# Shaping an antibody Fv against dihydroorotate dehydrogenase

The target is a protein from Alphaproteobacteria annotated as dihydroorotate dehydrogenase, and its sequence may represent a single domain. The binder is an antibody Fv, with its heavy and light chains each numbered sequentially.

Target sequence: MQGVCLIYTCWPNADTAGQAAARVVEEGLCACANILPGMTSVYRWQGEIETGQECVALFKTSIAGAPALRERLLALHPHDEPAILALPVDASASSASFLDWVVAHSAGS

Starting design: VH: EVQLQQSGAELVKPGASVKLSCTASGFTFTSPIVHWVKQRPEQGLEWIGRINTKKGDTRYDPKFQGKATITADTSSNSAYLQVSSLTSEDTAVYYCARVVRPPRPWDYWGQGTSVTVSS VL: DIQMTQTTSSLSASLGDRVTISCRASQDVYSDVNWYQQKPDGTVKLLIYYADNLESGVPSRFSGSGSGTDYSLTISNLEQEDVATYFCQQKDEGRYTFGGGTKLEIK

The predicted pose of the binder on its target:
């Protein structure tokens, strides 16, 4: 059984996240994406704590397909250095049929 | 104090090449990407390409493929744009730009370098 | 390639006016549109990013709006320092395109 990962990403807004999600799903690079608007980022910049309003998108794809998805998301993302983090999924603790569905609809299938 | 310092104005002949510089100072940039932009007189802005100064990989707009070469020198915090086989169409002001504060786009621009190609 | 069109290349207005500069994309750009100000001396500054976010240090009389293919930069209460050329920008597929610019003058 091939592995699945969840790709955690941050976007400036839901429009940019939605465009990227539609393109990568249509291209078969991931099975689906969840877009979570209304995220407040908190970070340190030049000694100060700053906040920003952003959007989270979560992509479900195979571990084998994740590098191709990452490269595609980098090309679509408005930021030069976007947050793109791969989180492996524990297959034994997950719905097996859903993992199979994700794998079948990833890696360009 | 953040600065992108570009090299001085150039007057060059057709057929020659010119190499322009963009040097960062004043703080550590969060993005290693340096972008180059061309602005012809009375015209808009054109993206030429960019370089990742840590990895060395480049990307160009198709219109500048083979015309422009972007390089970098991390020891001097500099990026370079070489424009070859100069013609009157290359007469322009050339800018460099970078992202300093995520999640911004290009929030810092150099002052521009004027290149005049004349016979 | 996505084209960004600013149909108004030059605009003249009075101090205190409200002016709107338009930018149209040849296809949906999903609010990935930025606005830059180029002063007469050539200095370029970021004003608005991702359609409607105001950059730090930019006066609140500047605002951005739009979605899909149609985007606008609005300057309320025009001041002498706002004399500049204004450019929209988008990114798609790792490539960038600018509008032709709108030169703003005070009459």
């Amino acid at each position: 059984m091939q592995g699945v990962c969840l790709i955690y990403t941050c976007w400036p807004n839901a429009d940019t996240a939605g465009q990227a999600a539609a393109r990568v799903v249509e291209e078969g690079l991931c099975a689906c994406a969840n877009i979570l608007p209304g995220m407040t980022s908190v970070y340190r910049w030049q000694g100060e704590i700053e906040t920003g309003q952003e959007c989270v998108a979560l992509f479900k794809t195979s571990i084998a397909g994740a590098p191709a998805l990452r490269e595609r998301l980098l090309a679509l993302h408005p930021h030069d250095e976007p947050a793109i983090l791969a989180l492996p999924v524990d297959a034994s603790a997950s719905s097996a049929s859903f993992l199979d569905w994700v794998v079948a609809h990833s890696a360009g299938s | 104090e953040v600065q992108l310092q570009q090299s001085g104005a150039e007057l060059v002949k057709p057929g020659a090449s010119v190499k322009l510089s963009c040097t960062a100072s004043g703080f550590t940039f969060t993005s290693p990407i340096v972008h180059w932009v061309k602005q012809r007189p009375e015209q808009g802005l054109e993206w030429i390409g960019r370089i990742n100064t840590k990895k060395g990989d480049t990307r160009y707009d198709p219109k500048f493929q083979g015309k422009a070469t972007i390089t970098a020198d991390t020891s001097s915090n500099s990026a370079y744009l070489q424009v070859s086989s100069l013609t009157s169409e290359d007469t322009a002001v050339y800018y460099c730009a970078r992202v300093v504060r995520p999640p911004r786009p290009w929030d810092y621009w150099g002052q521009g370098t004027s290149v005049t190609v004349s016979s | 390639d996505i084209q960004m069109t600013q149909t108004t290349s030059s605009l003249s207005a009075s101090l205190g006016d409200r002016v709107t500069i338009s930018c149209r994309a040849s296809q949906d750009v999903y609010s990935d549109v930025n606005w830059y100000q180029q002063k007469p001396d050539g200095t370029v500054k970021l004003l608005i990013y991702y359609a409607d976010n105001l950059e730090s240090g930019v006066p609140s009389r500047f605002s951005g709006s739009g979605s899909g293919t149609d985007y606008s930069l609005t300057i309320s209460n025009l001041e002498q320092e706002d004399v500049a050329t204004y450019f929209c920008q988008q990114k798609d597929e790792g490539r960038y395109t600018f509008g032709g610019g709108t030169k703003l003058e005070i009459k």

The site on the target spans helical residues around Gln19 and Ala75, strand residues including Tyr43, Trp45, Glu50 and Glu54, and loops at Pro12–Asn13 and His77–Glu81. Every structure and outcome here is computed rather than measured. Each variant is built from, and compared with, the best design so far, called the working design. The starting design has no reliable modelled position on the target.

## Light-chain aspartate 32 to asparagine

If light-chain aspartate 32 is changed to asparagine, binding is predicted to improve. The Fv now takes a defined position, with this CDR-L1 residue resting against target Pro78. Asparagine keeps the size of aspartate but drops its charge, which may make it easier to bury beside a proline. The change is carried forward.

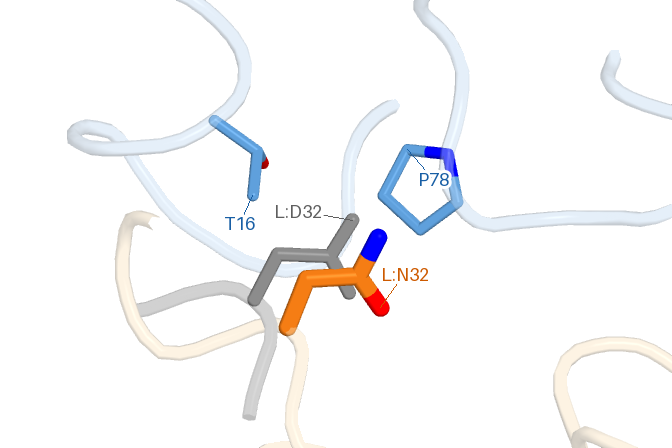
Light-chain aspartate 32 to asparagine near target Thr16 and Pro78, with the old side chain gray, the new one orange and target residues blue. Each close-up shows one of several predicted models, with close polar atoms joined by dashes; only those that persist from model to model count as bonds in the text.

## Light-chain lysine 91 to histidine

The predicted effect of changing light-chain lysine 91 to histidine is weaker binding. In CDR-L3, the lysine hydrogen-bonds to the backbone of target His77 and His79 and lies against Pro78. With histidine, the Fv has no dependable placement. A shorter, mostly neutral ring probably cannot reach the backbone oxygens as a flexible amine does.

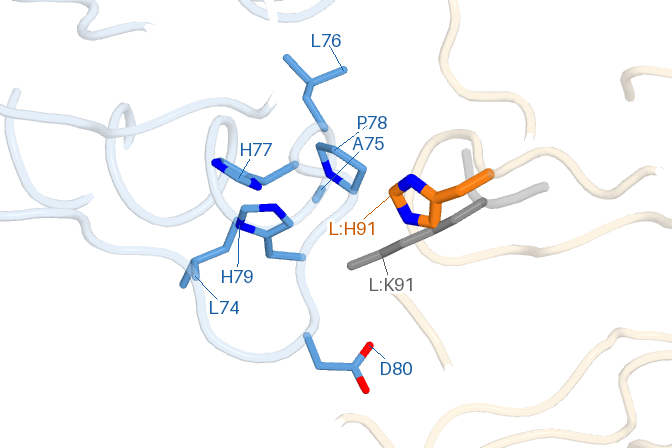
Light-chain lysine 91 to histidine beside target Leu74 through Asp80.

## Heavy-chain isoleucine 33 to tyrosine

Changing heavy-chain isoleucine 33 to tyrosine leaves predicted binding about level with the working design. Both side chains pack from CDR-H1 against target Asp80 and Glu81. The larger ring seems to fit without finding anything new, and isoleucine stays.

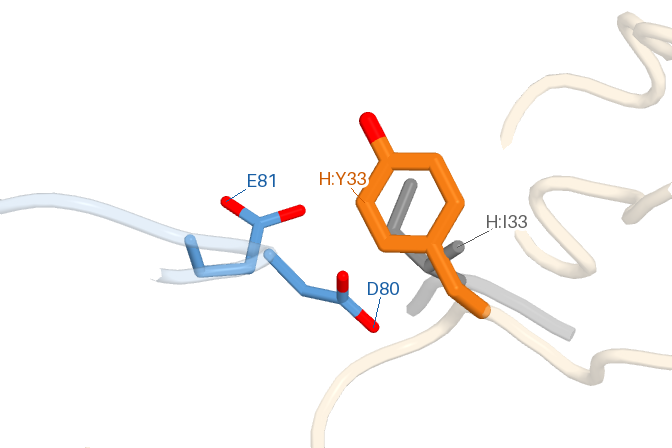
Heavy-chain isoleucine 33 to tyrosine beside target Asp80 and Glu81.

## Heavy-chain valine 99 to asparagine; light-chain asparagine 32 to isoleucine and lysine 91 to leucine

The binder is changed by heavy-chain valine 99 to asparagine, light-chain asparagine 32 to isoleucine and light-chain lysine 91 to leucine. What follows is a predicted impairment of binding. Val99 in CDR-H3 ordinarily packs against target Asp80, and the two light-chain residues meet Pro78, but the variant has no reliable pose. Leucine cannot make the lysine's hydrogen bonds, a plausible cause that cannot be separated from the other changes.

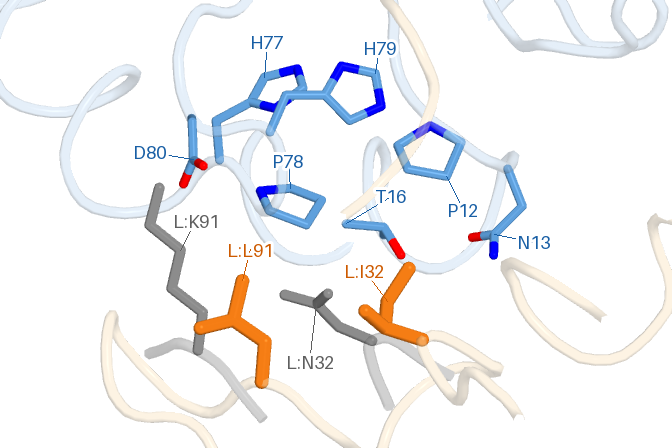
Light-chain lysine 91 to leucine and asparagine 32 to isoleucine near target Pro12 and His77 through Asp80.

## Heavy-chain arginine 59 to isoleucine

The variant changing heavy-chain arginine 59 to isoleucine is predicted to bind about as well. Neither side chain at this CDR-H2 position keeps steady contact with the target. A backbone hydrogen bond between light-chain Glu93 and target Ala75 disappears at no evident cost. Arginine is retained.

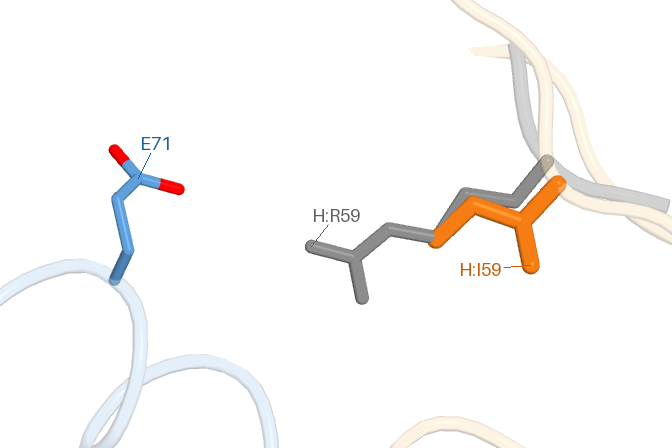
Heavy-chain arginine 59 to isoleucine near target Glu71.

## Light-chain tyrosine 30 to lysine, tyrosine 50 to leucine and lysine 91 to serine

If light-chain tyrosine 30 becomes lysine, tyrosine 50 becomes leucine and lysine 91 becomes serine, binding is expected to weaken greatly. In the working design, Tyr30 of CDR-L1 covers target Asp15 and Gln19, while Tyr50 of CDR-L2 covers Pro12, Pro78 and His79. Aromatic faces generally suit proline rings. Removing both tyrosines and the lysine alters all three light-chain loops, and no convincing pose remains.

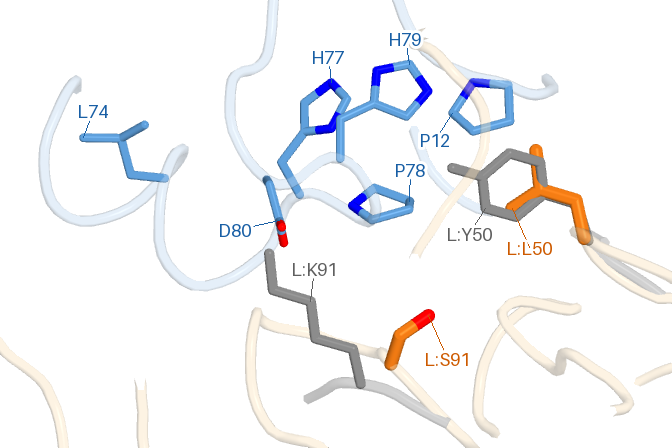
Light-chain lysine 91 to serine and tyrosine 50 to leucine, overlaid on the earlier design's pose near target Pro12, Pro78 and His79.

## Light-chain tyrosine 50 to phenylalanine, lysine 91 to serine and glutamate 93 to isoleucine

The computed effect of changing light-chain tyrosine 50 to phenylalanine, lysine 91 to serine and glutamate 93 to isoleucine is much weaker binding. Glu93 in CDR-L3 normally forms salt bridges with target Arg23 and Arg72, which isoleucine cannot do. Although phenylalanine preserves a ring at position 50, the placement is again uncertain. This loss of pose has accompanied each replacement of Lys91, though only histidine was tested alone.

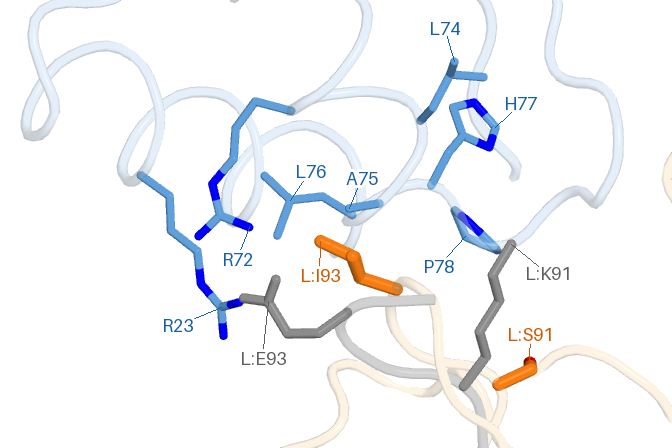
Light-chain lysine 91 to serine and glutamate 93 to isoleucine, overlaid on the earlier design's pose near target Arg23, Arg72 and Leu74 through Pro78.

## Heavy-chain proline 103 to lysine

Changing heavy-chain proline 103 to lysine gives a large predicted improvement on the working design. The CDR-H3 proline packs against target His79 and hydrogen-bonds to it through its backbone. Lysine gives up that bond but keeps the packing, extends along target Tyr43 and forms a salt bridge with Glu54. Neighbouring heavy-chain Pro102 also settles against Tyr43 and Trp45.

The lysine's hydrocarbon stem suits an aromatic surface and its charged tip suits the acid, which probably helps draw the loop onto the target's strands. This variant becomes the working design.

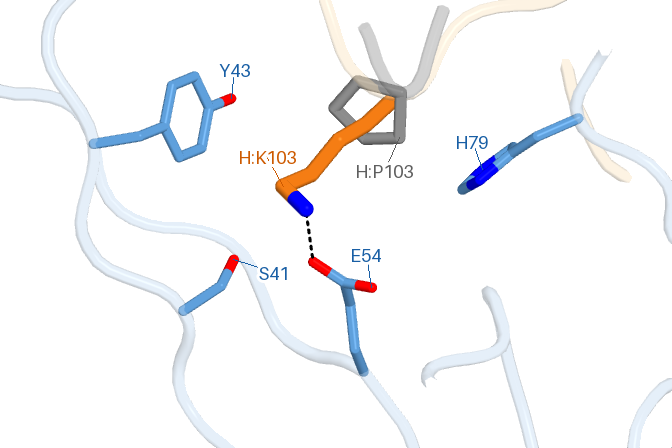
Heavy-chain proline 103 to lysine among target Ser41, Tyr43, Glu54 and His79.

## Heavy-chain serine 31 to proline; light-chain tyrosine 30 to serine and glutamate 93 to leucine

The binder receives heavy-chain serine 31 to proline, light-chain tyrosine 30 to serine and light-chain glutamate 93 to leucine. A severe impairment of binding is predicted. Proline loses the serine's faint contact with target Asp80 and Glu81. Light-chain Ser30 hydrogen-bonds to target Thr16 and Gln19 but no longer covers Asp15. Leu93 keeps the backbone bond to target Ala75 while losing the salt bridges to Arg23 and Arg72. The new hydrogen bonds apparently cannot repay the combined losses.

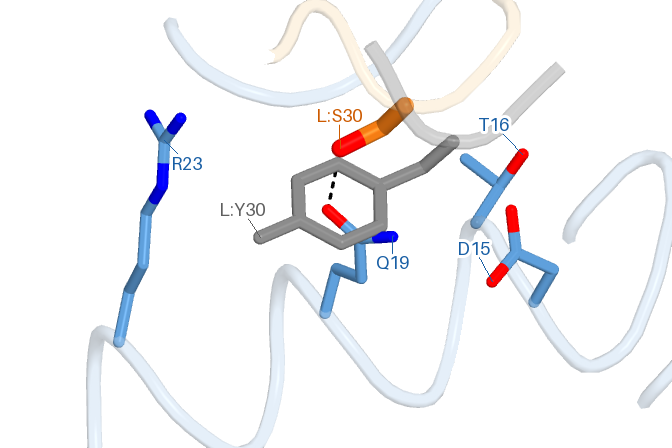
Light-chain tyrosine 30 to serine beside target Asp15, Thr16, Gln19 and Arg23.

## Light-chain tyrosine 30 to glycine, tyrosine 50 to arginine and glycine 94 to arginine

The variant changing light-chain tyrosine 30 to glycine, tyrosine 50 to arginine and glycine 94 to arginine is predicted to bind far worse. Gly30 only grazes target Gln19, and light-chain Ser31 loses its hydrogen bond to Asp15. Arg50 still meets target Pro12 and hydrogen-bonds to His79, but leaves Pro78. In CDR-L3, Arg94 exchanges a backbone bond to target Ala75 for a salt bridge with Glu71 and packing on Leu74 and Ala75. Losing the aromatic rings may outweigh those gains.

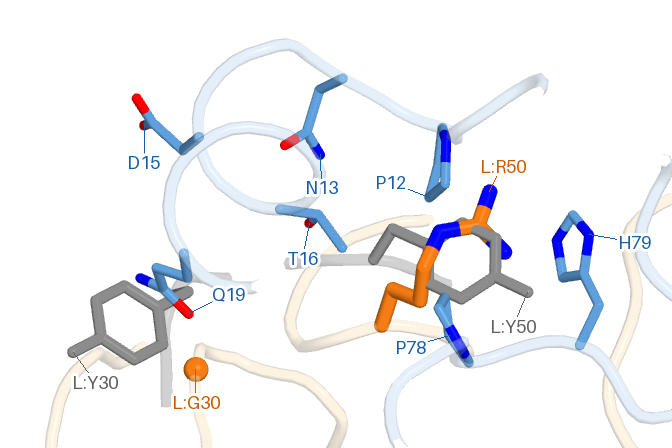
Light-chain tyrosine 50 to arginine and tyrosine 30 to glycine near target Pro12, Asp15, Gln19, Pro78 and His79.

## Heavy-chain proline 102 to tyrosine

If heavy-chain proline 102 is changed to tyrosine, modelled binding weakens. Proline touches both target Tyr43 and Trp45, whereas tyrosine keeps only Tyr43. A new hydrogen bond from heavy-chain Lys103 to target Ser41 does not compensate. The compact proline probably fits this aromatic pair better and may also steady CDR-H3.

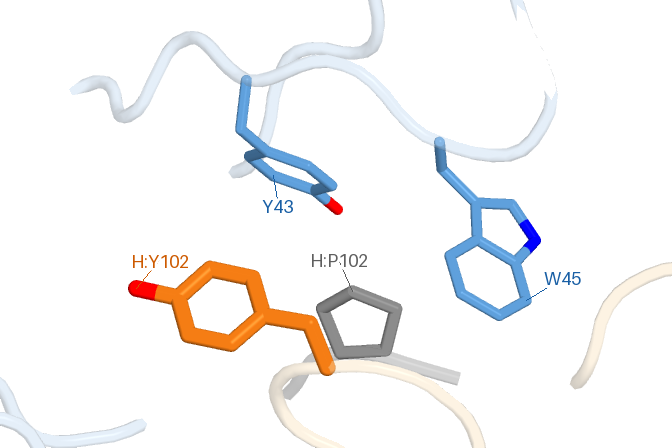
Heavy-chain proline 102 to tyrosine beside target Tyr43 and Trp45.

## Heavy-chain phenylalanine 27 to leucine

The effect of changing heavy-chain phenylalanine 27 to leucine is predicted binding comparable to the working design. Neither residue at this CDR-H1 position makes lasting contact with the target, consistent with the neutral result. The change is not adopted here.

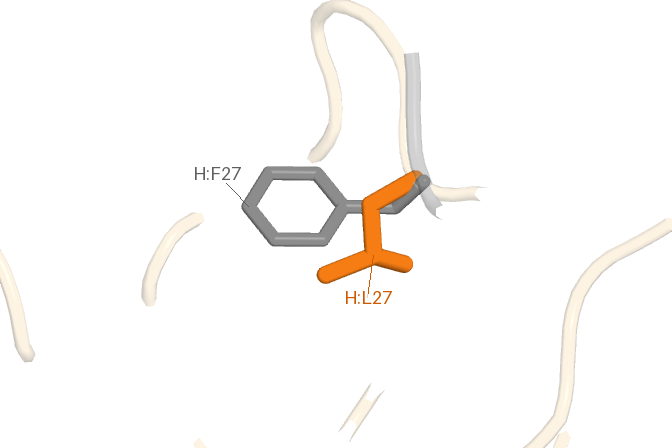
Heavy-chain phenylalanine 27 to leucine, with no target residue close enough to be drawn.

## Light-chain tyrosine 30 to glutamine

Changing light-chain tyrosine 30 to glutamine is a predicted step back from the working design. Glutamine still packs against target Asp15 and Gln19, and its backbone gains a hydrogen bond to Thr16. However, light-chain Ser31 loses its bond to Asp15. This isolated change suggests that the broad tyrosine ring provides a fit that a flexible side chain does not.

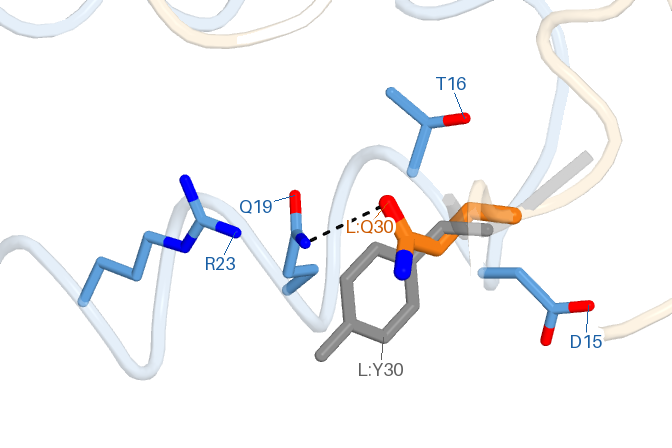
Light-chain tyrosine 30 to glutamine beside target Asp15, Thr16, Gln19 and Arg23.

## Heavy-chain phenylalanine 29 to isoleucine and arginine 104 to phenylalanine; light-chain tyrosine 30 to arginine

The binder is altered by heavy-chain phenylalanine 29 to isoleucine, heavy-chain arginine 104 to phenylalanine and light-chain tyrosine 30 to arginine. What follows is a steep fall in predicted binding. The heavy-chain positions lose their marginal contacts with target Trp45 and Tyr43, respectively. Light-chain Arg30 keeps Gln19 but leaves Asp15 and lies against target Arg23, where like charges may repel.

Elsewhere, heavy-chain Arg101 loses its salt bridge to target Glu50, and heavy-chain Pro102 leaves Tyr43. New bonds from heavy-chain Lys103 to Ser41 and His79, and from light-chain Lys91 to Asp80, do not rescue the combination.

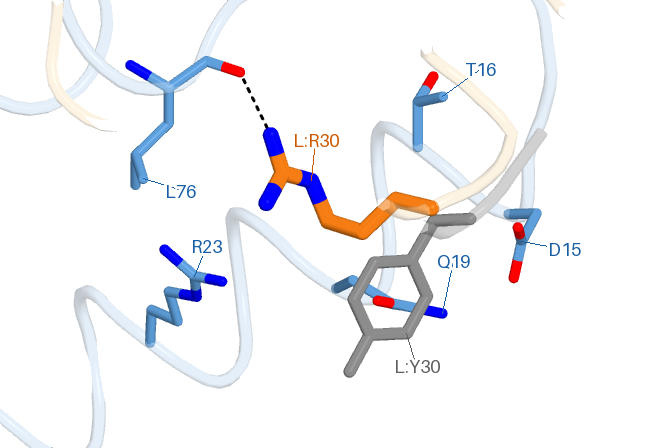
Light-chain tyrosine 30 to arginine near target Asp15, Gln19 and Arg23.

## Heavy-chain phenylalanine 27 to leucine and histidine 35 to lysine; light-chain glycine 94 to tyrosine

The variant combining heavy-chain phenylalanine 27 to leucine, heavy-chain histidine 35 to lysine and light-chain glycine 94 to tyrosine is predicted to bind better. Lys35 in CDR-H1 replaces a hydrogen bond to target Asp80 with a salt bridge, and heavy-chain Ser31 now packs against and hydrogen-bonds to that same acid. Tyr94 packs on target Ala75 and hydrogen-bonds to its backbone, which glycine reached only through its own backbone.

Light-chain Lys91 shifts its bond from target His79 to Ala75 and leaves Pro78, while light-chain Glu93 releases Ala75. Leu27 remains out of contact and was neutral alone, so the gain probably comes from Lys35, Tyr94 or both. All three changes are carried forward.

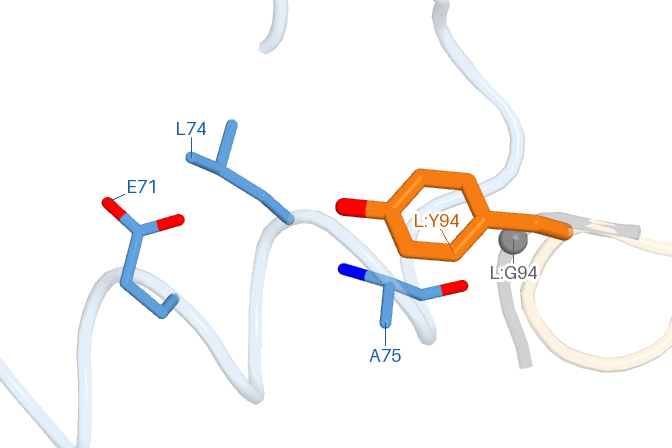
Light-chain glycine 94 to tyrosine beside target Glu71, Leu74 and Ala75.

## Heavy-chain proline 32 to asparagine and arginine 101 to tyrosine; light-chain tyrosine 94 to leucine

If heavy-chain proline 32 becomes asparagine, heavy-chain arginine 101 becomes tyrosine and light-chain tyrosine 94 becomes leucine, binding is expected to weaken. Asn32 trades packing on target Glu81 for hydrogen bonds. Tyr101 stays against target Trp45 but turns the Glu50 salt bridge into a hydrogen bond. Leu94 touches target Ala75 without bonding to its backbone. Heavy-chain Thr30 gains contact with Trp45, while heavy-chain Val99 leaves Asp80. The lost charge pair and backbone bond are plausible costs, but neither is isolated.

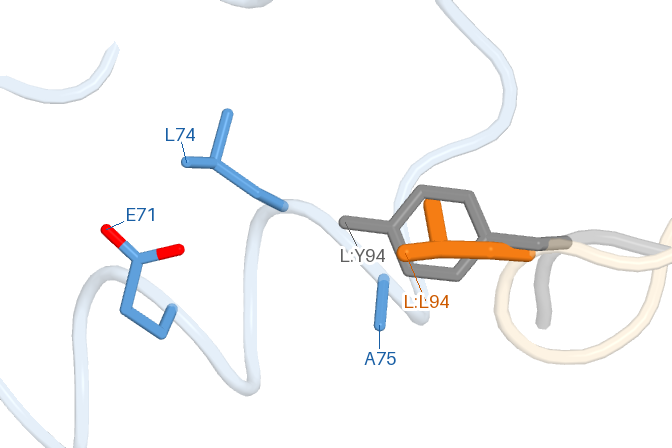
Light-chain tyrosine 94 to leucine beside target Glu71, Leu74 and Ala75.

## What this target wants from a binder

The best design carries heavy-chain Leu27, Lys35 and Lys103 with light-chain Asn32 and Tyr94. It is predicted to bind far better than the starting design, with a confidently modelled interface.

Final design: VH: EVQLQQSGAELVKPGASVKLSCTASGLTFTSPIVKWVKQRPEQGLEWIGRINTKKGDTRYDPKFQGKATITADTSSNSAYLQVSSLTSEDTAVYYCARVVRPKRPWDYWGQGTSVTVSS VL: DIQMTQTTSSLSASLGDRVTISCRASQDVYSNVNWYQQKPDGTVKLLIYYADNLESGVPSRFSGSGSGTDYSLTISNLEQEDVATYFCQQKDEYRYTFGGGTKLEIK

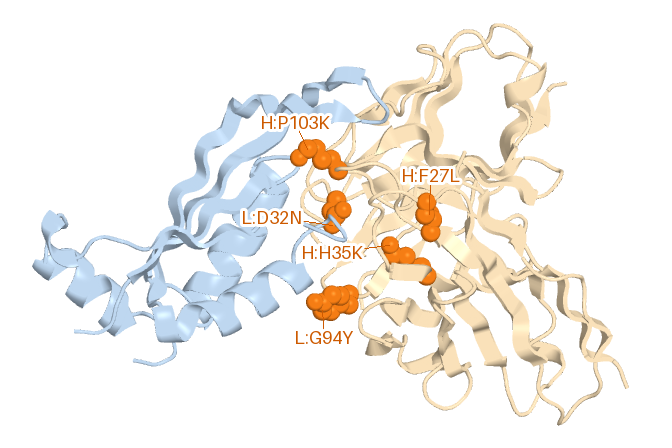
The final complex, with the target pale blue, the binder pale orange and side chains that differ from the start shown as orange spheres.

On the heavy chain, the predictions favor long, positive side chains facing the target's acids: Lys103 at Glu54, Arg101 at Glu50 and Lys35 at Asp80. Lys103 has the clearest individual support. They also favor compact Pro102 against target Tyr43 and Trp45, while heavy-chain positions 27, 33 and 59 tolerate the replacements tried.

On the light chain, the predictions favor neutral Asn32 beside target Pro78 and Lys91 reaching the backbone of Ala75 and His77. Aromatic rings are preferred at Tyr30, over target Asp15 and Gln19, and less certainly at Tyr50, over Pro12 and Pro78, and Tyr94, against Ala75. Acidic Asp92 and Glu93 complement target Arg23, with Glu93 also reaching Arg72.

The predictions argue against shortening light-chain Lys91, stripping away these tyrosines, breaking the charge pairs or placing positive charge beside target Arg23. Extra hydrogen bonds repeatedly fail to make up for such losses in the models.